Interviewer: The target is acyl-homoserine-lactone synthase from Rhodobacterales, possibly one domain of it.
Target sequence: MLRYLYATDLERAPDLAAGMFRDRAAQFRDRLGWDVQVDALGWETDQYDVCDPLYVIATDRSGAHLGSLRFLPTTGPHMLAEVFPHLAPRIHDRDVWEATRFCLAPRSPLGTARLLLLAASQLGLSMGLTHALGVFDGAMPRVYRRLGWEPEVLGQAAGIAAGRWTFDPAIHDRLCHATGVSPQRARDWFEADLGHLPLPT
Starting binder sequence: GLEVEVEVEVDDDDDDDETMVEGLAEVTDVDTGEVRYLPFFLFIDPDGDDKEIEFLGGGSPPEDLTDAIIRRAAALAQ

Here is the predicted structure of the unmutated complex.
Amino acid sequence: MLRYLYATDLERAPDLAAGMFRDRAAQFRDRLGWDVQVDALGWETDQYDVCDPLYVIATDRSGAHLGSLRFLPTTGPHMLAEVFPHLAPRIHDRDVWEATRFCLAPRSPLGTARLLLLAASQLGLSMGLTHALGVFDGAMPRVYRRLGWEPEVLGQAAGIAAGRWTFDPAIHDRLCHATGVSPQRARDWFEADLGHLPLPT
Amino acid sequence: GLEVEVEVEVDDDDDDDETMVEGLAEVTDVDTGEVRYLPFFLFIDPDGDDKEIEFLGGGSPPEDLTDAIIRRAAALAQ
């Protein structure tokens, strides 16, 4: 299943939070050239986790973390603008958010990566966003294309690239088909967490 | 010694010449019992001669382990 939780709301699910931050530590600990901090609990966090980001989280039937993404509005602090300003011109646009920390749990089922792309697509369409930004290893666009949602590369240096995904209902429908998740099921998961709140502007 | 088990799913796209294989490697250190899980994407060109692997996080495994994962994943993808 998919969860859509602001950092403040994630505090009400401490086991899910612990699973996500520990799985982030397992994935990012040895990554060269990135600022990675792991605390005494084994949690990987950075300065953006305190900016009330929106976490997109895949869970198993027991509610355990399978994978996640972190979203930040480009109207606030975000990694591309502050850590990688050489990769693309600064974007400050209420309709454009940044996705970072693409994380898979060690035992995640095959297909979890594509499910997280579906969740990102659902979030953007439901919130009325036009684009998502990301920073990733330069080899990753090939992976994203084959998963069903290729970014436009905005810039690349030293093996790191910045990209832009366009939110598109046709791409969303193909991701639903490829994951085996009906459009209604994807919408129901989003509405269960965020359907009672005003959409951000 | 290391023992390797691999699970894969083939992504066969008619519009793309190369095959992508989504996989998970389970690596057991038989001396300590420690188990490590390595999610990966394997790309195989149309001729099957070139194989390129991308691991999601955790750094790059040693070459011998990487080669074993590629061999097992490619065999399962046939």
Every structure here is a computed model, and every effect on binding is a computed judgement too, drawn from how a structure prediction model rated the interface; nothing was measured. The first variant pairs Met20Ile on the binder's strand 2 with Tyr37Glu on strand 3. How does it fare?

Designer: It is expected to hurt badly, so the parent sequence stays as it is. There, the binder's Met20 lies against target Arg146, while Tyr37 covers target Pro106 and Arg107 and hydrogen-bonds to Arg107. With both edits, the model can't settle on a placement for either residue. Glu37 could suit Arg107 by charge, but it gives up the aromatic surface, which may be the larger loss. The two edits aren't separated.

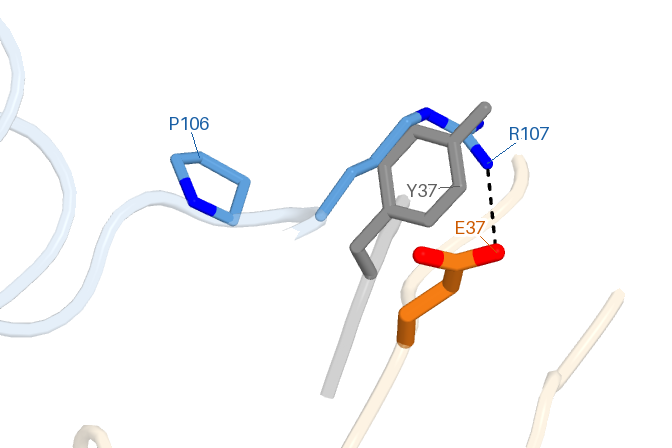
Tyr37Glu, with target residues Pro106 and Arg107; the old side chain is gray, the new one orange and the target's residues blue. Throughout, dashed lines are the polar contacts of just the one model drawn; the description keeps to bonds found in a majority of the models.

Interviewer: Next is Asp16Gln, in a binder loop. What does removing that charge do?

Designer: It is expected to make little difference, and the parent sequence is unchanged. Asp16 forms salt bridges with target Arg145 and Arg146. Gln16 still rests on Arg146 but has no charge to pair, and the binder's Glu18 loses its own salt bridge with Arg145. Other acids nearby may supply enough negative charge.

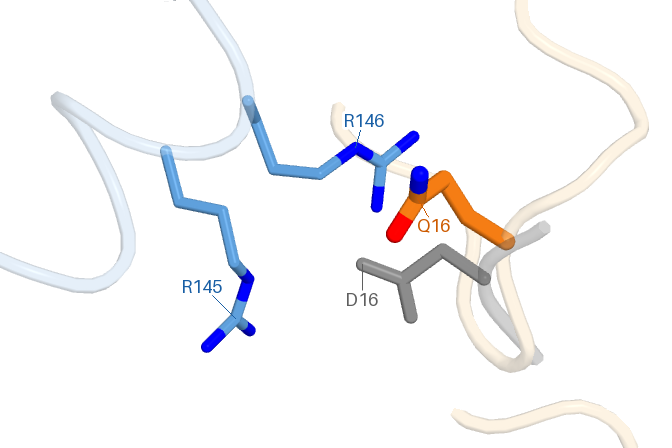
Asp16Gln, with target residues Arg145 and Arg146.

Interviewer: Now Glu54Ile, on strand 4 of the binder. What happens there?

Designer: This one is expected to help, and Ile54 joins the parent sequence. Glu54 makes only marginal contact with target Ala139. Ile54 nestles against Ala139, Met140 and Val143, a nonpolar patch where a greasy side chain plausibly fits better than a charged one. Elsewhere, binder Arg36 gains a salt bridge with target Asp30, and the backbone of Gly57 a hydrogen bond to Arg31.

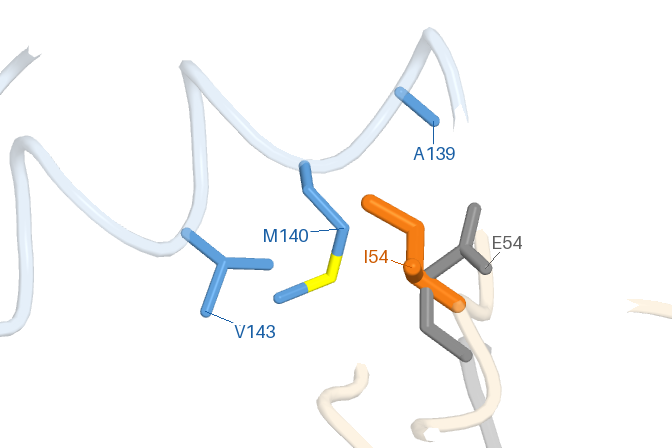
Glu54Ile, with target residues Ala139, Met140 and Val143.

Interviewer: The next variant combines Gly23Asp on strand 2 with Leu56Ile in a loop. How does that pair do?

Designer: Together they are expected to hurt badly, so neither is kept. In the parent sequence, Gly23 only grazes target Leu110, while Leu56 sits against target Phe102, Leu104 and Met140. Afterwards, neither residue has a reliable modelled position. A charge beside Leu110 is a plausible problem, but the pair can't show which edit does the damage.

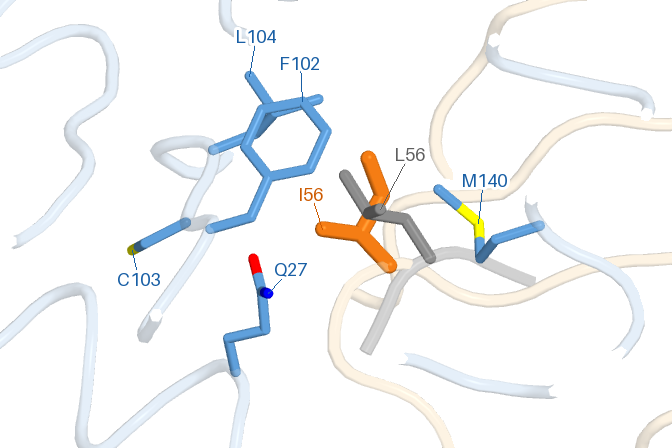
Leu56Ile, with target residues Gln27, Phe102, Cys103, Leu104 and Met140.

Interviewer: What about Arg71Asn, on the binder's helix 1?

Designer: It is expected to change almost nothing, and Arg71 stays. Neither side chain has a lasting contact with the target, which fits the flat result. The Arg36 salt bridge with Asp30 and the Gly57 backbone hydrogen bond to Arg31 both disappear, so those two contacts may count for little.

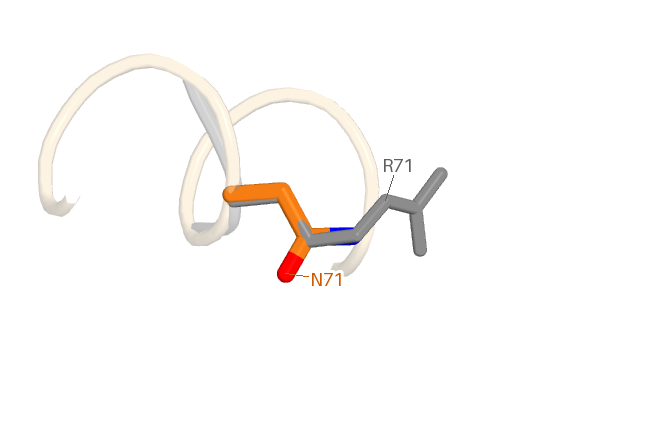
Arg71Asn, with no target residue close enough to be drawn.

Interviewer: Then Glu7Thr on strand 1 comes together with Met20His on strand 2. What is the verdict?

Designer: The pair is expected to hurt, and the parent sequence holds. Glu7 lies along target Leu110; the shorter Thr7 loses that contact. His20 still covers Arg146 and adds a hydrogen bond to it. Around them, however, Asp16 loses its contacts with Arg146, and Glu18 loses its backbone hydrogen bond to the same arginine. Glu52 gains packing on Arg142, which evidently doesn't compensate. Which edit is responsible remains open.

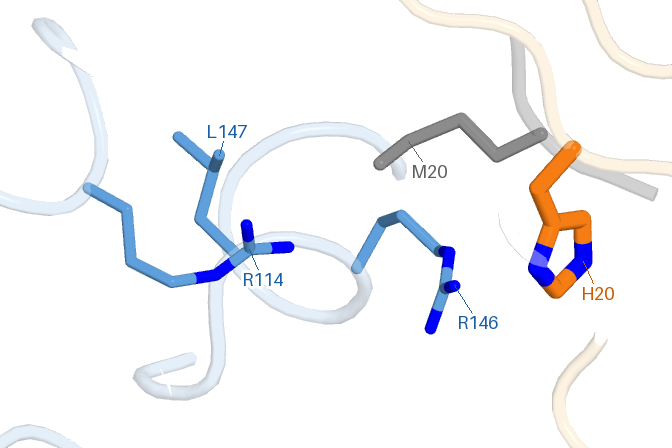
Met20His, with target residues Arg114, Arg146 and Leu147.

Interviewer: Consider Pro39His, on strand 3 of the binder. Does the swap matter?

Designer: It is expected to help, so His39 is carried forward alongside Ile54. Pro39 touches target Leu104. His39 keeps that contact, reaches Ser108, and its side chain hydrogen-bonds to the backbone of target Ala105 and Pro106. The likely reason is that histidine can hydrogen-bond where proline's side chain can't. The Arg36 and Gly57 contacts with Asp30 and Arg31 vanish again, without cancelling the gain.

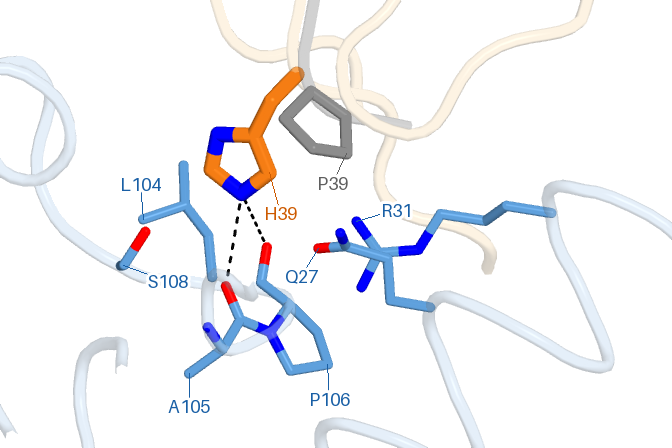
Pro39His, with target residues Gln27, Arg31, Leu104, Ala105, Pro106 and Ser108.

Interviewer: Next, Glu52Asp on strand 4 is combined with Gly58Trp in a loop. What does this do?

Designer: Little change is expected, and neither edit is adopted. Asp52 keeps the salt bridge that Glu52 makes with target Arg142, as its matching charge allows. Gly58 has only slight contact with the target, whereas Trp58 lies against Phe28, Phe136, Asp137 and Ile160. All that new surface brings no predicted benefit, and the contacts don't say why.

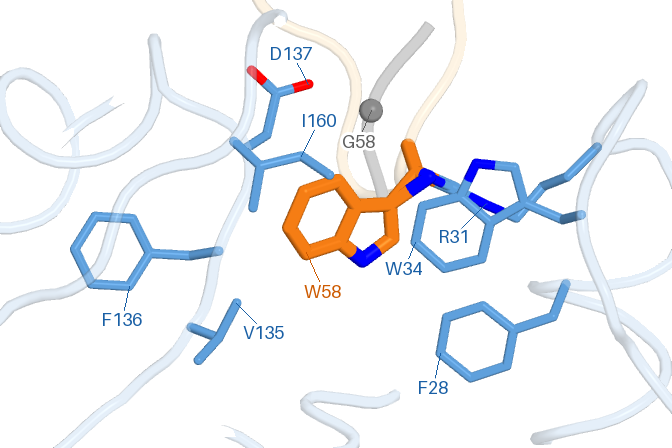
Gly58Trp, with target residues Phe28, Arg31, Trp34, Val135, Phe136, Asp137 and Ile160.

Interviewer: Back to strand 2 for Gly23Val, this time alone. What is the effect?

Designer: It is expected to be about neutral, so Gly23 remains. Like glycine, Val23 only brushes target Leu110. Nearby, Leu24 and His39 now pack on Leu110, and His39 hydrogen-bonds to Ser108 but gives up its bonds to the backbone of Ala105 and Pro106. Gains and losses may roughly offset each other.

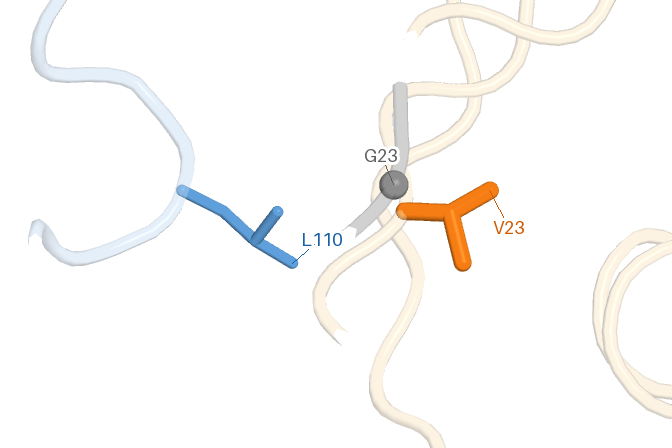
Gly23Val, with target residue Leu110.

Interviewer: And Gly23Asn, at the same position?

Designer: That is expected to hurt, and Gly23 stays again. Asn23 also just skims Leu110, and the neighbours shift much as they do with valine, except that His39 loses its packing on Ser108 as well. The contacts barely separate the two variants. One possible reason is polarity: asparagine is a poorer companion for Leu110 than valine.

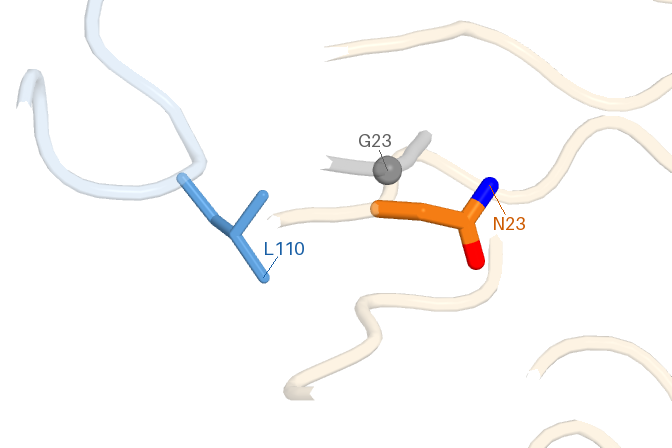
Gly23Asn, with target residue Leu110.

Interviewer: Now Glu9Ala, on strand 1. Does losing the acid matter?

Designer: It is expected to leave binding about where it was, and Glu9 is retained. Both Glu9 and Ala9 rest against target Leu110. Glu9 has no charged partner there, so losing its charge plausibly costs little.

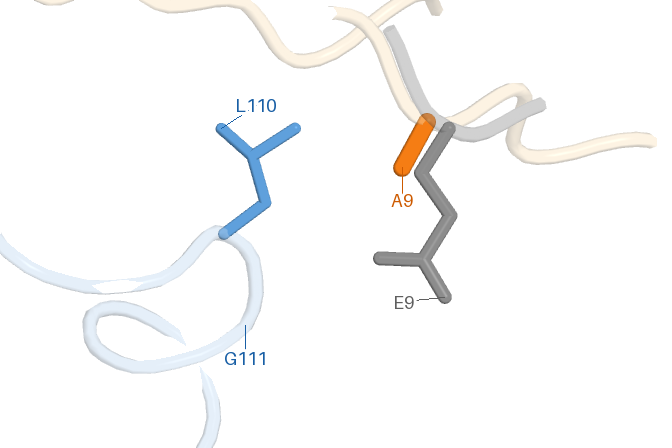
Glu9Ala, with target residues Leu110 and Gly111.

Interviewer: Asp13Ala removes another acid, in a loop. What follows?

Designer: Again, no real change is expected, and the parent sequence stands. Asp13 and Ala13 both make only slight contact with target Arg146. Asp16 loses its packing and salt bridge with Arg146, yet the prediction hardly moves. That agrees with Asp16Gln: this corner seems to tolerate some loss of charge.

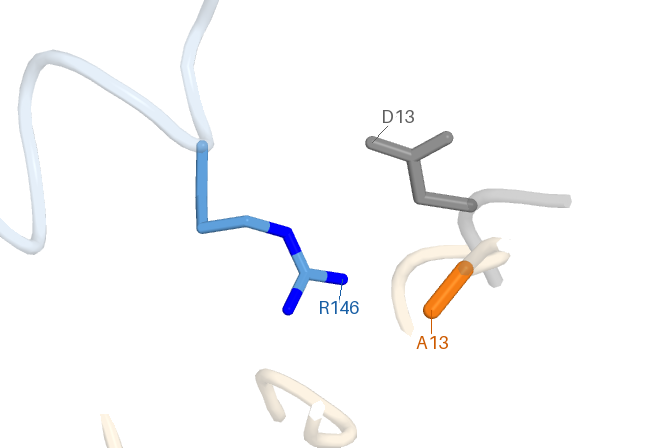
Asp13Ala, with target residue Arg146.

Interviewer: Two loop glycines change next, Gly57Phe and Gly58Tyr. How do they do?

Designer: They are expected to make little difference, so both glycines stay. Phe57 covers target Gln27, Leu32, Phe102 and Leu104, where Gly57 had only slight contact. Tyr58 adds nothing firm. Meanwhile, neighbouring Leu56 loses Phe102 and Leu104, so one nonpolar contact may simply be replacing another.

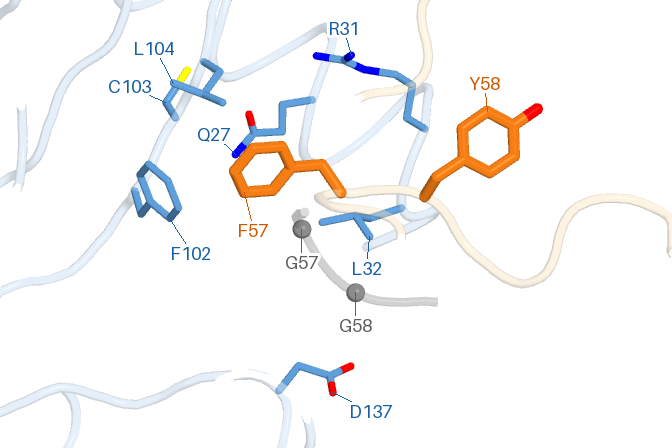
Gly57Phe and Gly58Tyr, with target residues Gln27, Arg31, Leu32, Phe102, Cys103, Leu104 and Asp137.

Interviewer: Asp16Glu now comes with Gly58Pro, both in loops. What is predicted?

Designer: The result is expected to be much the same as before, and neither edit is kept. Glu16 holds the salt bridge with target Arg145 and still packs on Arg146, but loses the salt bridge to Arg146. Pro58 finds target Trp34. Keeping the acid's charge may explain why position 16 changes so little.

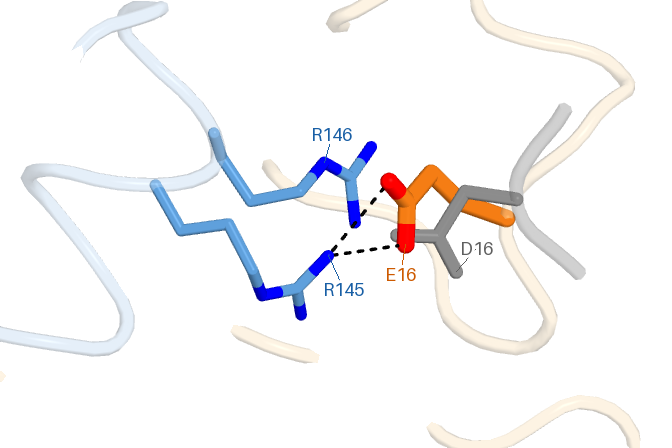
Asp16Glu, with target residues Arg145 and Arg146.

Interviewer: The next variant puts phenylalanine at two loop positions, Asp16Phe and Leu56Phe. Where does that lead?

Designer: It is expected to help, and both edits enter the parent sequence. Phe16 gives up Asp16's salt bridges but lies across Arg145 and Arg146. Phe56 keeps Leu56's contacts with Phe102, Leu104 and Met140 and adds Gln27 and Cys103. A larger aromatic side chain plausibly suits that mostly nonpolar pocket, though this variant alone can't divide the credit.

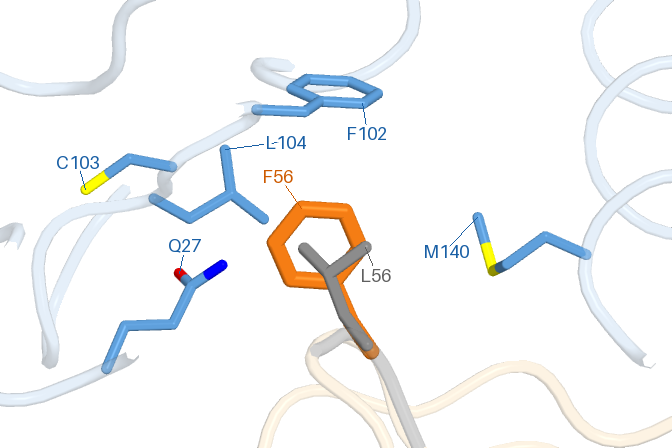
Leu56Phe, with target residues Gln27, Phe102, Cys103, Leu104 and Met140.

Interviewer: Then Phe16Glu puts an acid back at position 16, with Phe56 in place. Does it matter?

Designer: It is expected to make little difference, so Phe16 stays. Glu16 regains a salt bridge with Arg145 and packs on Arg146, but no longer on Arg145. Charge and aromatic surface seem to be about equally good here. That hints that Phe56 supplies much of the previous gain, without proving it.

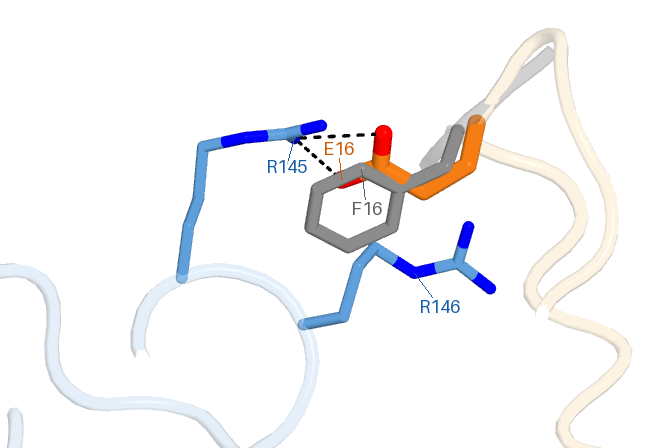
Phe16Glu, with target residues Arg145 and Arg146.

Interviewer: Which design comes out on top overall?

Designer: The parent sequence as it now stands, carrying Asp16Phe, Pro39His, Glu54Ile and Leu56Phe. It is expected to bind far better than the starting design, and its interface is modelled with confidence.
Final binder sequence: GLEVEVEVEVDDDDDFDETMVEGLAEVTDVDTGEVRYLHFFLFIDPDGDDKEIIFFGGGSPPEDLTDAIIRRAAALAQ

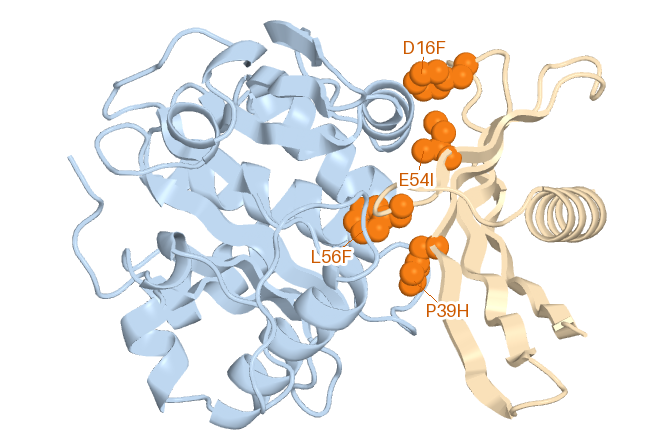
The whole final complex, with the target pale blue, the binder pale orange and the side chains that differ from the start shown as orange spheres.

Interviewer: So what does this target want from a binder?

Designer: The predictions favor matching each patch with its own chemistry. Near the target's Ala139 and Val143, position 54 wants a nonpolar side chain such as isoleucine rather than an acid. By Phe102, Leu104 and Met140, position 56 seems to want a large, greasy one, probably phenylalanine. At position 39, histidine does better than proline, plausibly by hydrogen-bonding to the backbone of Ala105 and Pro106.

The target's arginines, 114, 142, 145 and 146, invite acids: Asp11, Glu18 and Glu52 all form salt bridges in the final model, and aspartate also serves at 52. Not every acid is essential, though. Position 16 accepts aspartate, glutamine, glutamate or phenylalanine, and alanine is tolerated at 9 and 13.

Near Leu110, position 23 is best left as glycine or made nonpolar; asparagine is expected to hurt, and aspartate is suspect. Keeping Glu7, Met20 and Tyr37 is the cautious choice, since they changed only in pairs that are expected to hurt. Finally, bulk at 57 or 58 adds contacts without any expected gain, so more contact isn't automatically better.